User: What surface does this antibody Fv cover on its target, a DUF29 domain-containing protein from Cyanophyceae?

Target: MEELLILKELLHEGKVSEALELVEELEEMSKSDKLNKIFSYGIIVLLHLIKRAAEKRSTKSWETSIFNSVKQIQRTNQRPKGKGYYLQEDELLETLEDAYESALRKAALEAFEGGYTADELCNLVNQDAVIREAMDLILGREN

Starting Fv: VH: QVQLLESGAELARPGASVKLSCKASGYTSTGPIMQWVRQRPGQGLEWIGAIYLNFGATRYSQKFKGKATLTADTSSSTASMQLSSLASEDSAVYYCARKRYLWAYWGQGTSVTVSS VL: DIQMTQSPSSLSASLGGKVTITCKANQDISKLIAWYQHKPGKGPRLLIYYASTLASGISSRFSGSGSGRDYSFSISNLEPEDAATYYCLQGYTNLRTFGGGTKLEIK

Computed backbone of the complex, before any changes:
């Protein structure tokens, strides 16, 4: 990774302040990468929860997609060696809220064989309830 | 830092209409729902309705159907509420609120006074 | 529509004390309830969401609990700044409903 080579060079040259600034940039980039992955898997979780809520049914395929995507979110969010999480609960919630429109638009293409617009589908489904269910699955909560 | 900036106070005559606006500033990344709430003098908070800013879907409390009309302009991140056929009972402070943690962000309130 | 019955409508308490406010829904709302503080001249402030989760930046003196139809909200170690009106809000349906509010005065 070229940034690590630059970091080594700064340290060898005794440019500690510049090295620390690069470390801060690398940490922000790593968190941003985790956030983008969680966002993408969040769309998949929310998509299937929206379809399940709207159509009042589920399939083995949908339940498998939900399960696998939840596991990927959990794995992506866990810092190495038990050092906590990249996104805290409020950041996870924000990420799911940001993903919801994309999930709703995808669900509108699929639910009822595409018989509803996203506008119509959003009236059939309670966003707060769907996001709460996704949060409970990701955090391992009963309820 | 997200801020919701509401339009200024309104003074109106009975039977007139007013249009209130609420503009989001700061980081607002996706699919926001804008909520509208009022408080009449000496009364509690009343939910008026909601609008999905990016595609215009609306919901209204039954009490406010025909009274309030919610619209949005996604290019400016602005939601608007038109109140029609104003009467003295429409004198209130009107708030917008945005969904983060079940409405964590609120505007400062817009006072509407209806007097003859 | 879901009705939220909030009790009491007003309350007086002493500094350092504790108060509890309740909201009862006319149906199960599965913990989709939030609690707000409202002071004159300011927008409402979110304190608690999902029945018991403390909002970011909110003192742990505030707490919430409940399930099904019955929910409680408490403030411990009352401070002068806690004088306000408090509201519950259900988020279980797409048609939101506030409780009637509780005005808290600090003696």
């Amino acid at each position: 990774m070229e940034e690590l080579l630059i970091l080594k060079e700064l340290l060898h040259e005794g440019k500690v302040s510049e090295a620390l600034e690069l470390v801060e940039e690398l940490e922000e980039m790593s968190k941003s990468d985790k956030l983008n992955k969680i966002f993408s898997y969040g769309i998949i979780v929310l998509l299937h929860l929206i379809k399940r809520a709207a159509e009042k049914r589920s399939t083995k395929s949908w339940e498998t997609s939900i399960f696998n995507s939840v596991k990927q979110i959990q794995r992506t969010n866990q810092r190495p060696k038990g050092k906590g999480y990249y996104l805290q609960e409020d950041e996870l919630l924000e990420t799911l809220e940001d993903a919801y429109e994309s999930a709703l638009r995808k669900a509108a293409l699929e639910a009822f064989e595409g018989g509803y617009t996203a506008d119509e589908l959003c009236n059939l489904v309670n966003q707060d309830a769907v996001i709460r269910e996704a949060m409970d699955l990701i955090l391992g909560r009963e309820n | 830092q997200v801020q919701l900036l509401e339009s200024g106070a309104e003074l109106a005559r009975p039977g007139a209409s007013v249009k209130l606006s609420c503009k989001a500033s700061g980081y607002t990344s996706t699919g926001p729902i804008m909520q509208w709430v009022r408080q009449r003098p000496g009364q509690g908070l009343e939910w008026i309705g909601a609008i999905y800013l990016n595609f215009g879907a609306t919901r209204y409390s039954q009490k406010f159907k025909g009274k309030a009309t919610l619209t949005a302009d996604t290019s400016s991140s602005t939601a608007s509420m038109q109140l029609s056929s104003l009467a003295s009972e429409d004198s209130a402070v009107y708030y917008c609120a945005r969904k983060r943690y079940l409405w964590a962000y609120w505007g400062q309130g817009t006072s509407v006074t209806v007097s003859s | 529509d879901i009705q939220m019955t909030q009790s009491p409508s007003s309350l007086s308490a002493s500094l350092g004390g504790k108060v509890t406010i309740t909201c009862k829904a006319n149906q199960d709302i599965s913990k989709l309830i939030a609690w707000y503080q409202h002071k004159p001249g300011k927008g409402p402030r979110l304190l608690i969401y999902y029945a018991s989760t403390l909002a970011s930046g909110i003192s742990s003196r505030f707490s919430g609990s409940g399930s099904g139809r019955d929910y409680s909200f408490s403030i411990s170690n009352l401070e002068p700044e806690d004088a306000a009106t408090y509201y519950c809000l259900q988020g279980y349906t797409n048609l939101r409903t506030f409780g009637g509010g509780t005005k808290l005065e600090i003696k």

Advisor: It covers a largely helical, acidic face spanning target D90 to R132. Numbering runs sequentially along each chain, with HC and LC marking the antibody's heavy and light chains. All structures and outcomes here are model predictions, not measurements.

User: What does the first step, HC R59E with LC S30N/Y50T, do?

Advisor: It ranks worse than the start, which remains the baseline. HC R59 hydrogen-bonds to target C122 and N123, while both LC residues contact target R132. The variant has no reliable pose, so the cause is unclear.

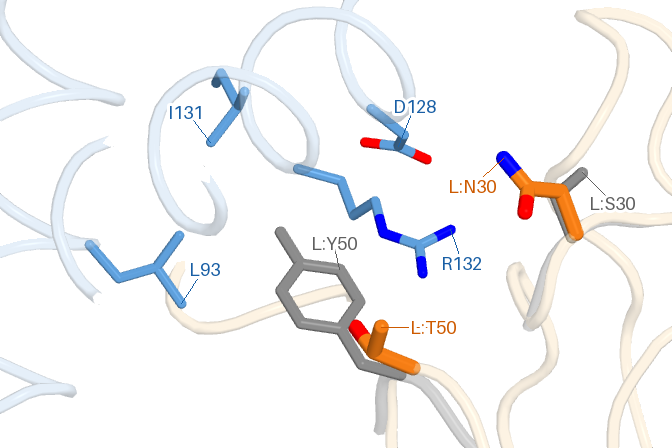
LC S30N/Y50T near target D128 and R132, with old side chains gray, new ones orange and target residues blue. Each close-up shows one of several predicted models, with close polar atoms joined by dashes; the text counts only contacts that most of the models share.

User: And LC N94Q alone?

Advisor: It is far less likely to bind, by the model. The asparagine rests against target N126. Glutamine's extra carbon may fit this loop poorly, though no dependable structure confirms that.

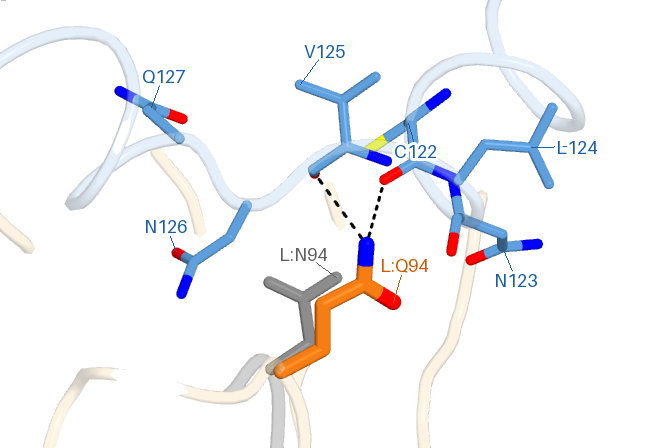
LC N94Q beside target N123 and N126.

User: What about HC Y101N with LC K31F/T93H?

Advisor: That ranks far worse. HC Y101 lies against target D90 and L93 and hydrogen-bonds to D90 and E97; the LC residues only graze the target. The new pose is uncertain, and no single mutation can be blamed.

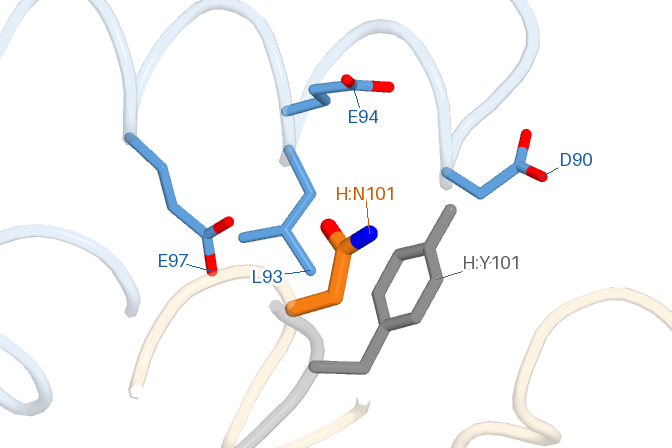
HC Y101N near target D90, L93 and E97.

User: HC I33H/L102M with LC N94D?

Advisor: These are expected to hurt badly. In the baseline, HC I33 brushes target Q127, HC L102 meets D128, and LC N94 meets N126. Aspartate may be unwelcome on this acidic face, but the new contacts are unresolved.

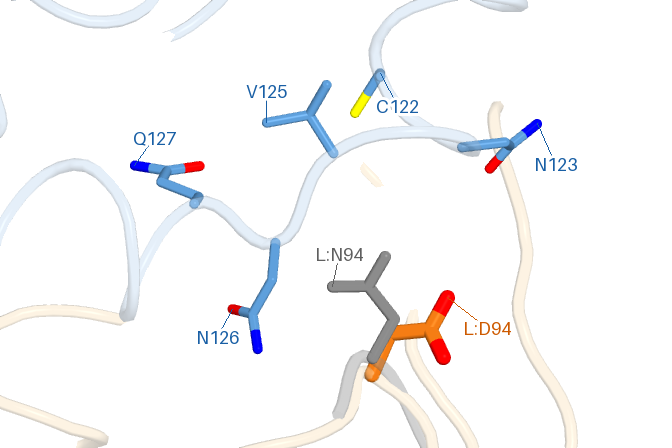
LC N94D beside target N123 and N126.

User: How does HC F55L with LC L32Y/Y92T fare?

Advisor: It ranks worse, without a trustworthy pose. HC F55 covers target E101, L104, R105, A118 and D119, LC L32 sits against D128, A129 and R132, and the LC Y92 backbone binds N126. Any of these could be disturbed.

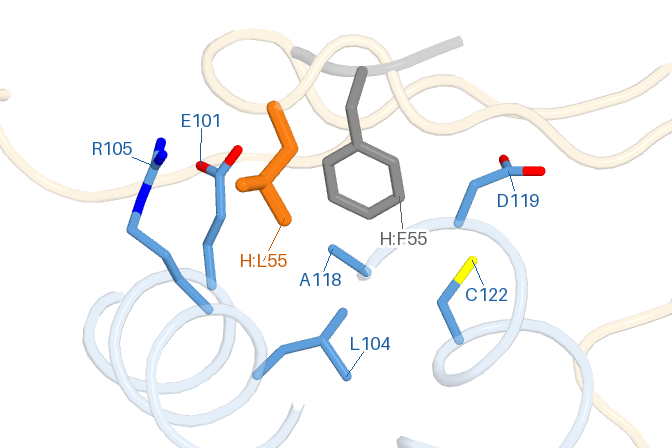
HC F55L among target L104, A118 and D119.

User: HC Y27D/A57F/Y101W?

Advisor: The model finds it much less likely to bind and cannot place it confidently. HC Y27 has no lasting contact, but HC A57 lies against target D119 and HC Y101 against L93, so larger rings might crowd the interface.

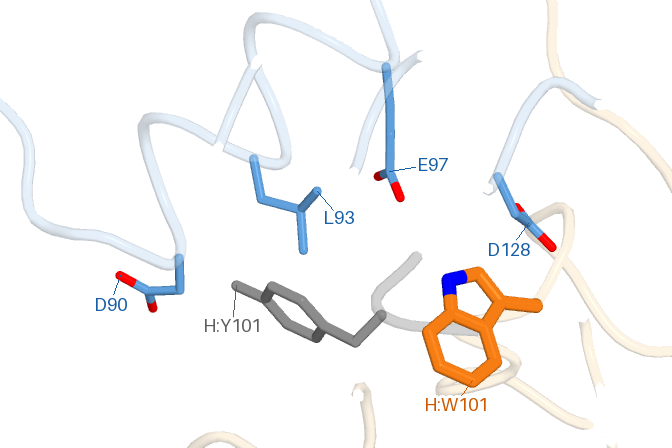
HC Y101W, overlaid on the baseline pose, near target L93 and E97.

User: LC Y92R?

Advisor: It ranks far better and becomes the baseline. Both residues make the same backbone hydrogen bond to target N126, so the contacts don't explain the gain. Positive charge may suit the acidic target.

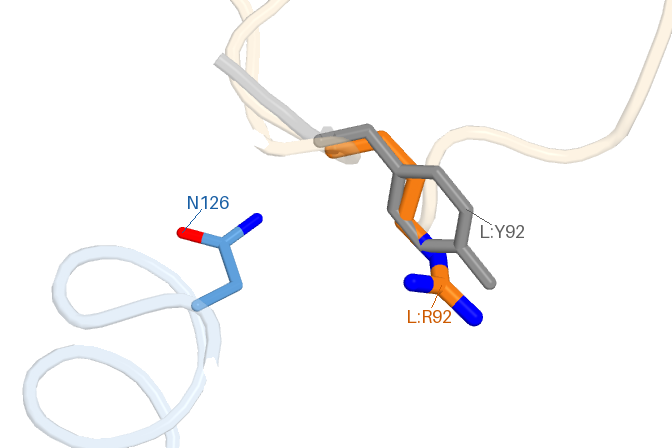
LC Y92R beside target N126.

User: HC Y52F with LC K31F/L32M?

Advisor: This is expected to hurt considerably. HC Y52 leans on target C122, while LC K31 binds R132 through its backbone and LC L32 nestles against it. No clear pose shows what replaces those contacts.

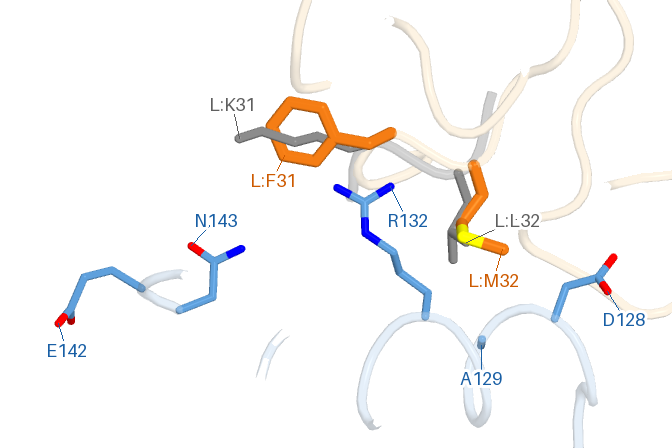
LC K31F/L32M near target A129 and R132.

User: HC Y52H/F55L with LC R96Y?

Advisor: This combination is more likely to bind, by the model, and carries forward. HC H52 shifts from target C122 to E101, and HC A57 picks up C122. HC L55 keeps only A118 and D119, so the ring's broad coverage seems dispensable. LC Y96 trades a salt bridge with target D128 for a hydrogen bond. Credit can't be divided among them.

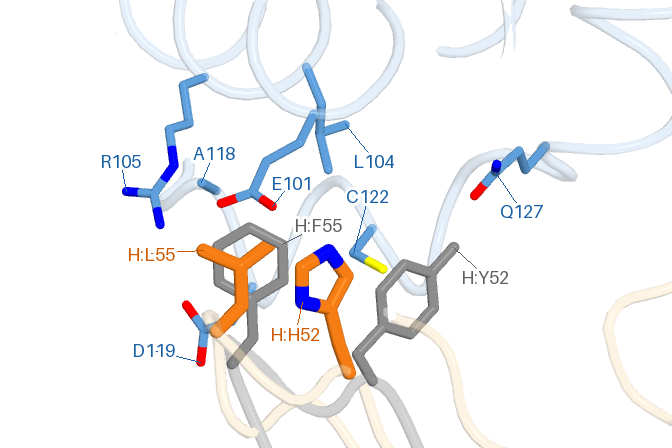
HC Y52H/F55L near target E101, A118 and C122.

User: LC Y50R?

Advisor: It ranks worse. Arginine gains salt bridges to target E89 and D136, but gives up tyrosine's packing on R132 and approaches the positive R141. HC contacts with target Q127 and D128 also go. Those costs apparently outweigh the new ion pairs.

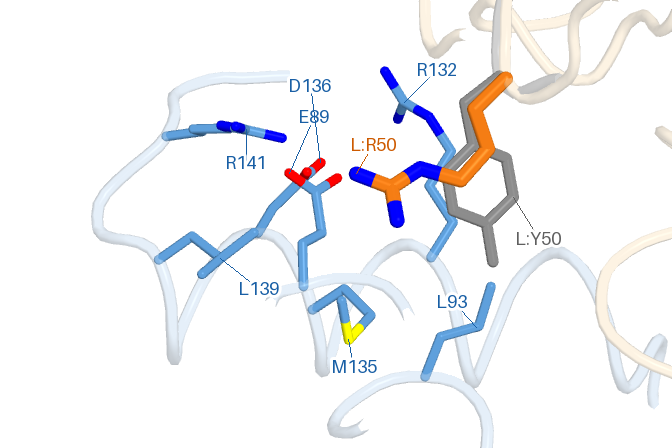
LC Y50R among target E89, R132, D136 and R141.

User: HC N54T/A57I/Y101D?

Advisor: Binding is predicted to be much less likely. HC N54 hydrogen-bonds to target E101, HC A57 fits against D119 and C122, and HC Y101 touches D90, L93 and E97. Added bulk or charge repulsion could be responsible, but the pose is unreliable.

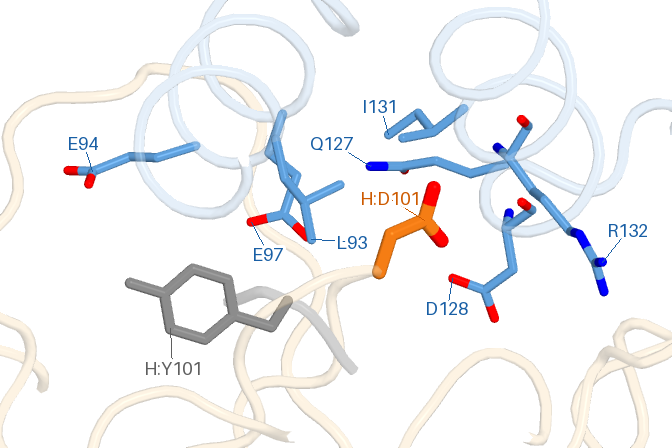
HC Y101D, overlaid on the baseline pose, near target E94 and E97.

User: HC A57D by itself?

Advisor: It is expected to hurt. Aspartate gains a hydrogen bond to target N123 but loses alanine's packing on D119 and C122, and contacts with D90, D128 and N126 drop out elsewhere. A small, neutral residue probably fits better beside acidic D119.

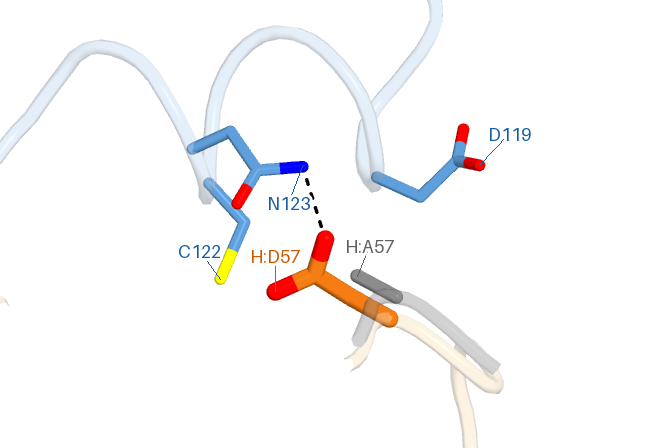
HC A57D near target D119, C122 and N123.

User: HC T30S/L53I with LC S30D?

Advisor: This ranks better and is the new baseline. LC D30 keeps the backbone bond to target R132 and adds a salt bridge, while the like-charged LC K31 loses contact with it. HC S30 hydrogen-bonds to target D98, which threonine only grazed; HC 53 stays out of contact. Charge pairing plausibly helps, though it isn't isolated.

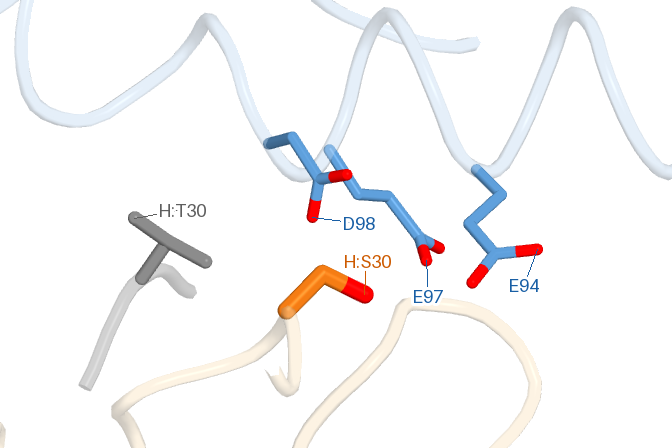
HC T30S near target D98, with the old binder overlaid on the new pose.

User: HC Y101A?

Advisor: The ranking is about the same, so tyrosine stays. The backbone bond to target E97 survives, although HC S30 loses its bond to D98. The ring seems unnecessary in this baseline, so its loss alone may not explain the earlier setbacks.

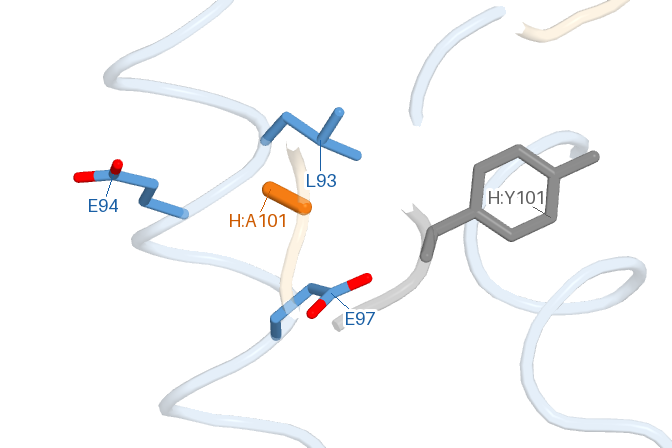
HC Y101A near target L93 and E97, with the old binder overlaid on the new pose.

User: HC M34S/K99Q with LC Y96R?

Advisor: Together they are expected to help, and they join the baseline. The salt bridge to target D128 passes from HC 99 to the restored LC R96, while HC Q99 supplies a hydrogen bond. Perhaps one positive partner suffices. HC 34 touches no target residue either way. Elsewhere, bonds form to target E97 and N143, and ones to D98 and N126 disappear.

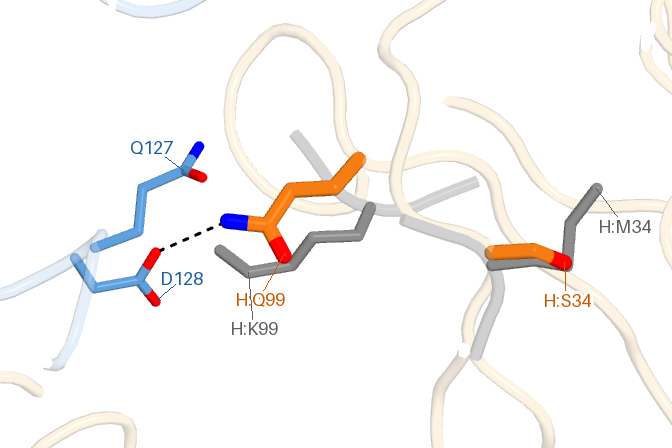
HC M34S/K99Q with target Q127 and D128.

User: HC N54D/L55I with LC S56R?

Advisor: The ranking hardly moves, and the baseline holds. LC R56 replaces a hydrogen bond to target D90 with salt bridges to D90 and E94. However, HC D54 swaps its bond to target E101 for a like-charge encounter, and HC I55 loses C122. The effects may cancel.

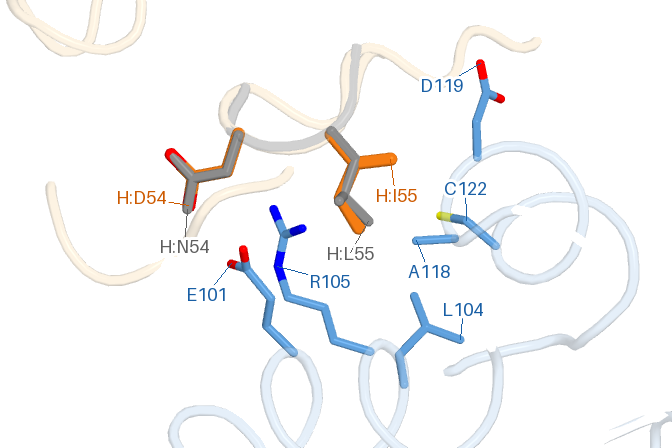
HC N54D/L55I near target E101, D119 and C122.

User: HC H52N with LC D30S/N94Q?

Advisor: It is less likely to bind, by the model. HC N52 loses target E101 and only skims C122. LC S30 forfeits the R132 salt bridge and N143 bond. LC Q94 still bonds to the target N123 backbone but no longer to V125, consistent with its earlier poor showing alone.

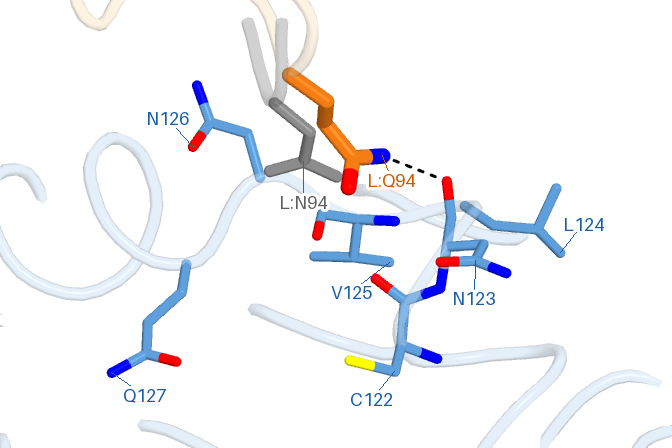
LC N94Q beside target N123, V125 and N126.

User: Which design comes out best?

Advisor: The one carrying HC T30S/M34S/Y52H/L53I/F55L/K99Q and LC S30D/Y92R. It ranks far better than the start, with a confidently predicted interface.

Final Fv: VH: QVQLLESGAELARPGASVKLSCKASGYTSSGPISQWVRQRPGQGLEWIGAIHINLGATRYSQKFKGKATLTADTSSSTASMQLSSLASEDSAVYYCARQRYLWAYWGQGTSVTVSS VL: DIQMTQSPSSLSASLGGKVTITCKANQDIDKLIAWYQHKPGKGPRLLIYYASTLASGISSRFSGSGSGRDYSFSISNLEPEDAATYYCLQGRTNLRTFGGGTKLEIK

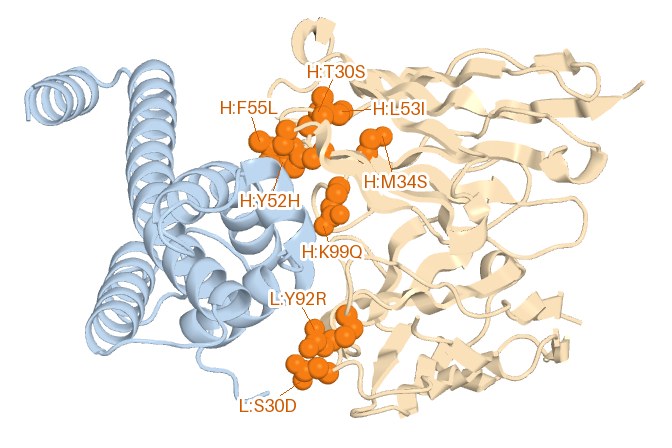
The final complex, with the target pale blue, the binder pale orange and changed side chains as orange spheres.

User: What does this target want from a binder?

Advisor: The predictions favor charges matched to their local surroundings: HC R100 against target E94 and D98, LC R96 with a polar HC Q99 at D128, and LC D30 with the packing of LC L32 and Y50 at R132. Arginine at LC 92 is the clearest single gain, though unexplained.

They also favor asparagine at LC 94 along target N123 to N126, and a hydrogen-bond donor at HC 54 for E101. Around target A118 to C122, the best design uses histidine at HC 52, leucine at HC 55 and a small alanine at HC 57. At HC 101, the backbone bond to target E97 seems to matter more than the ring.

The predictions argue against glutamine at LC 94, aspartate at HC 57 and arginine at LC 50, where even new salt bridges don't appear to repay the lost packing.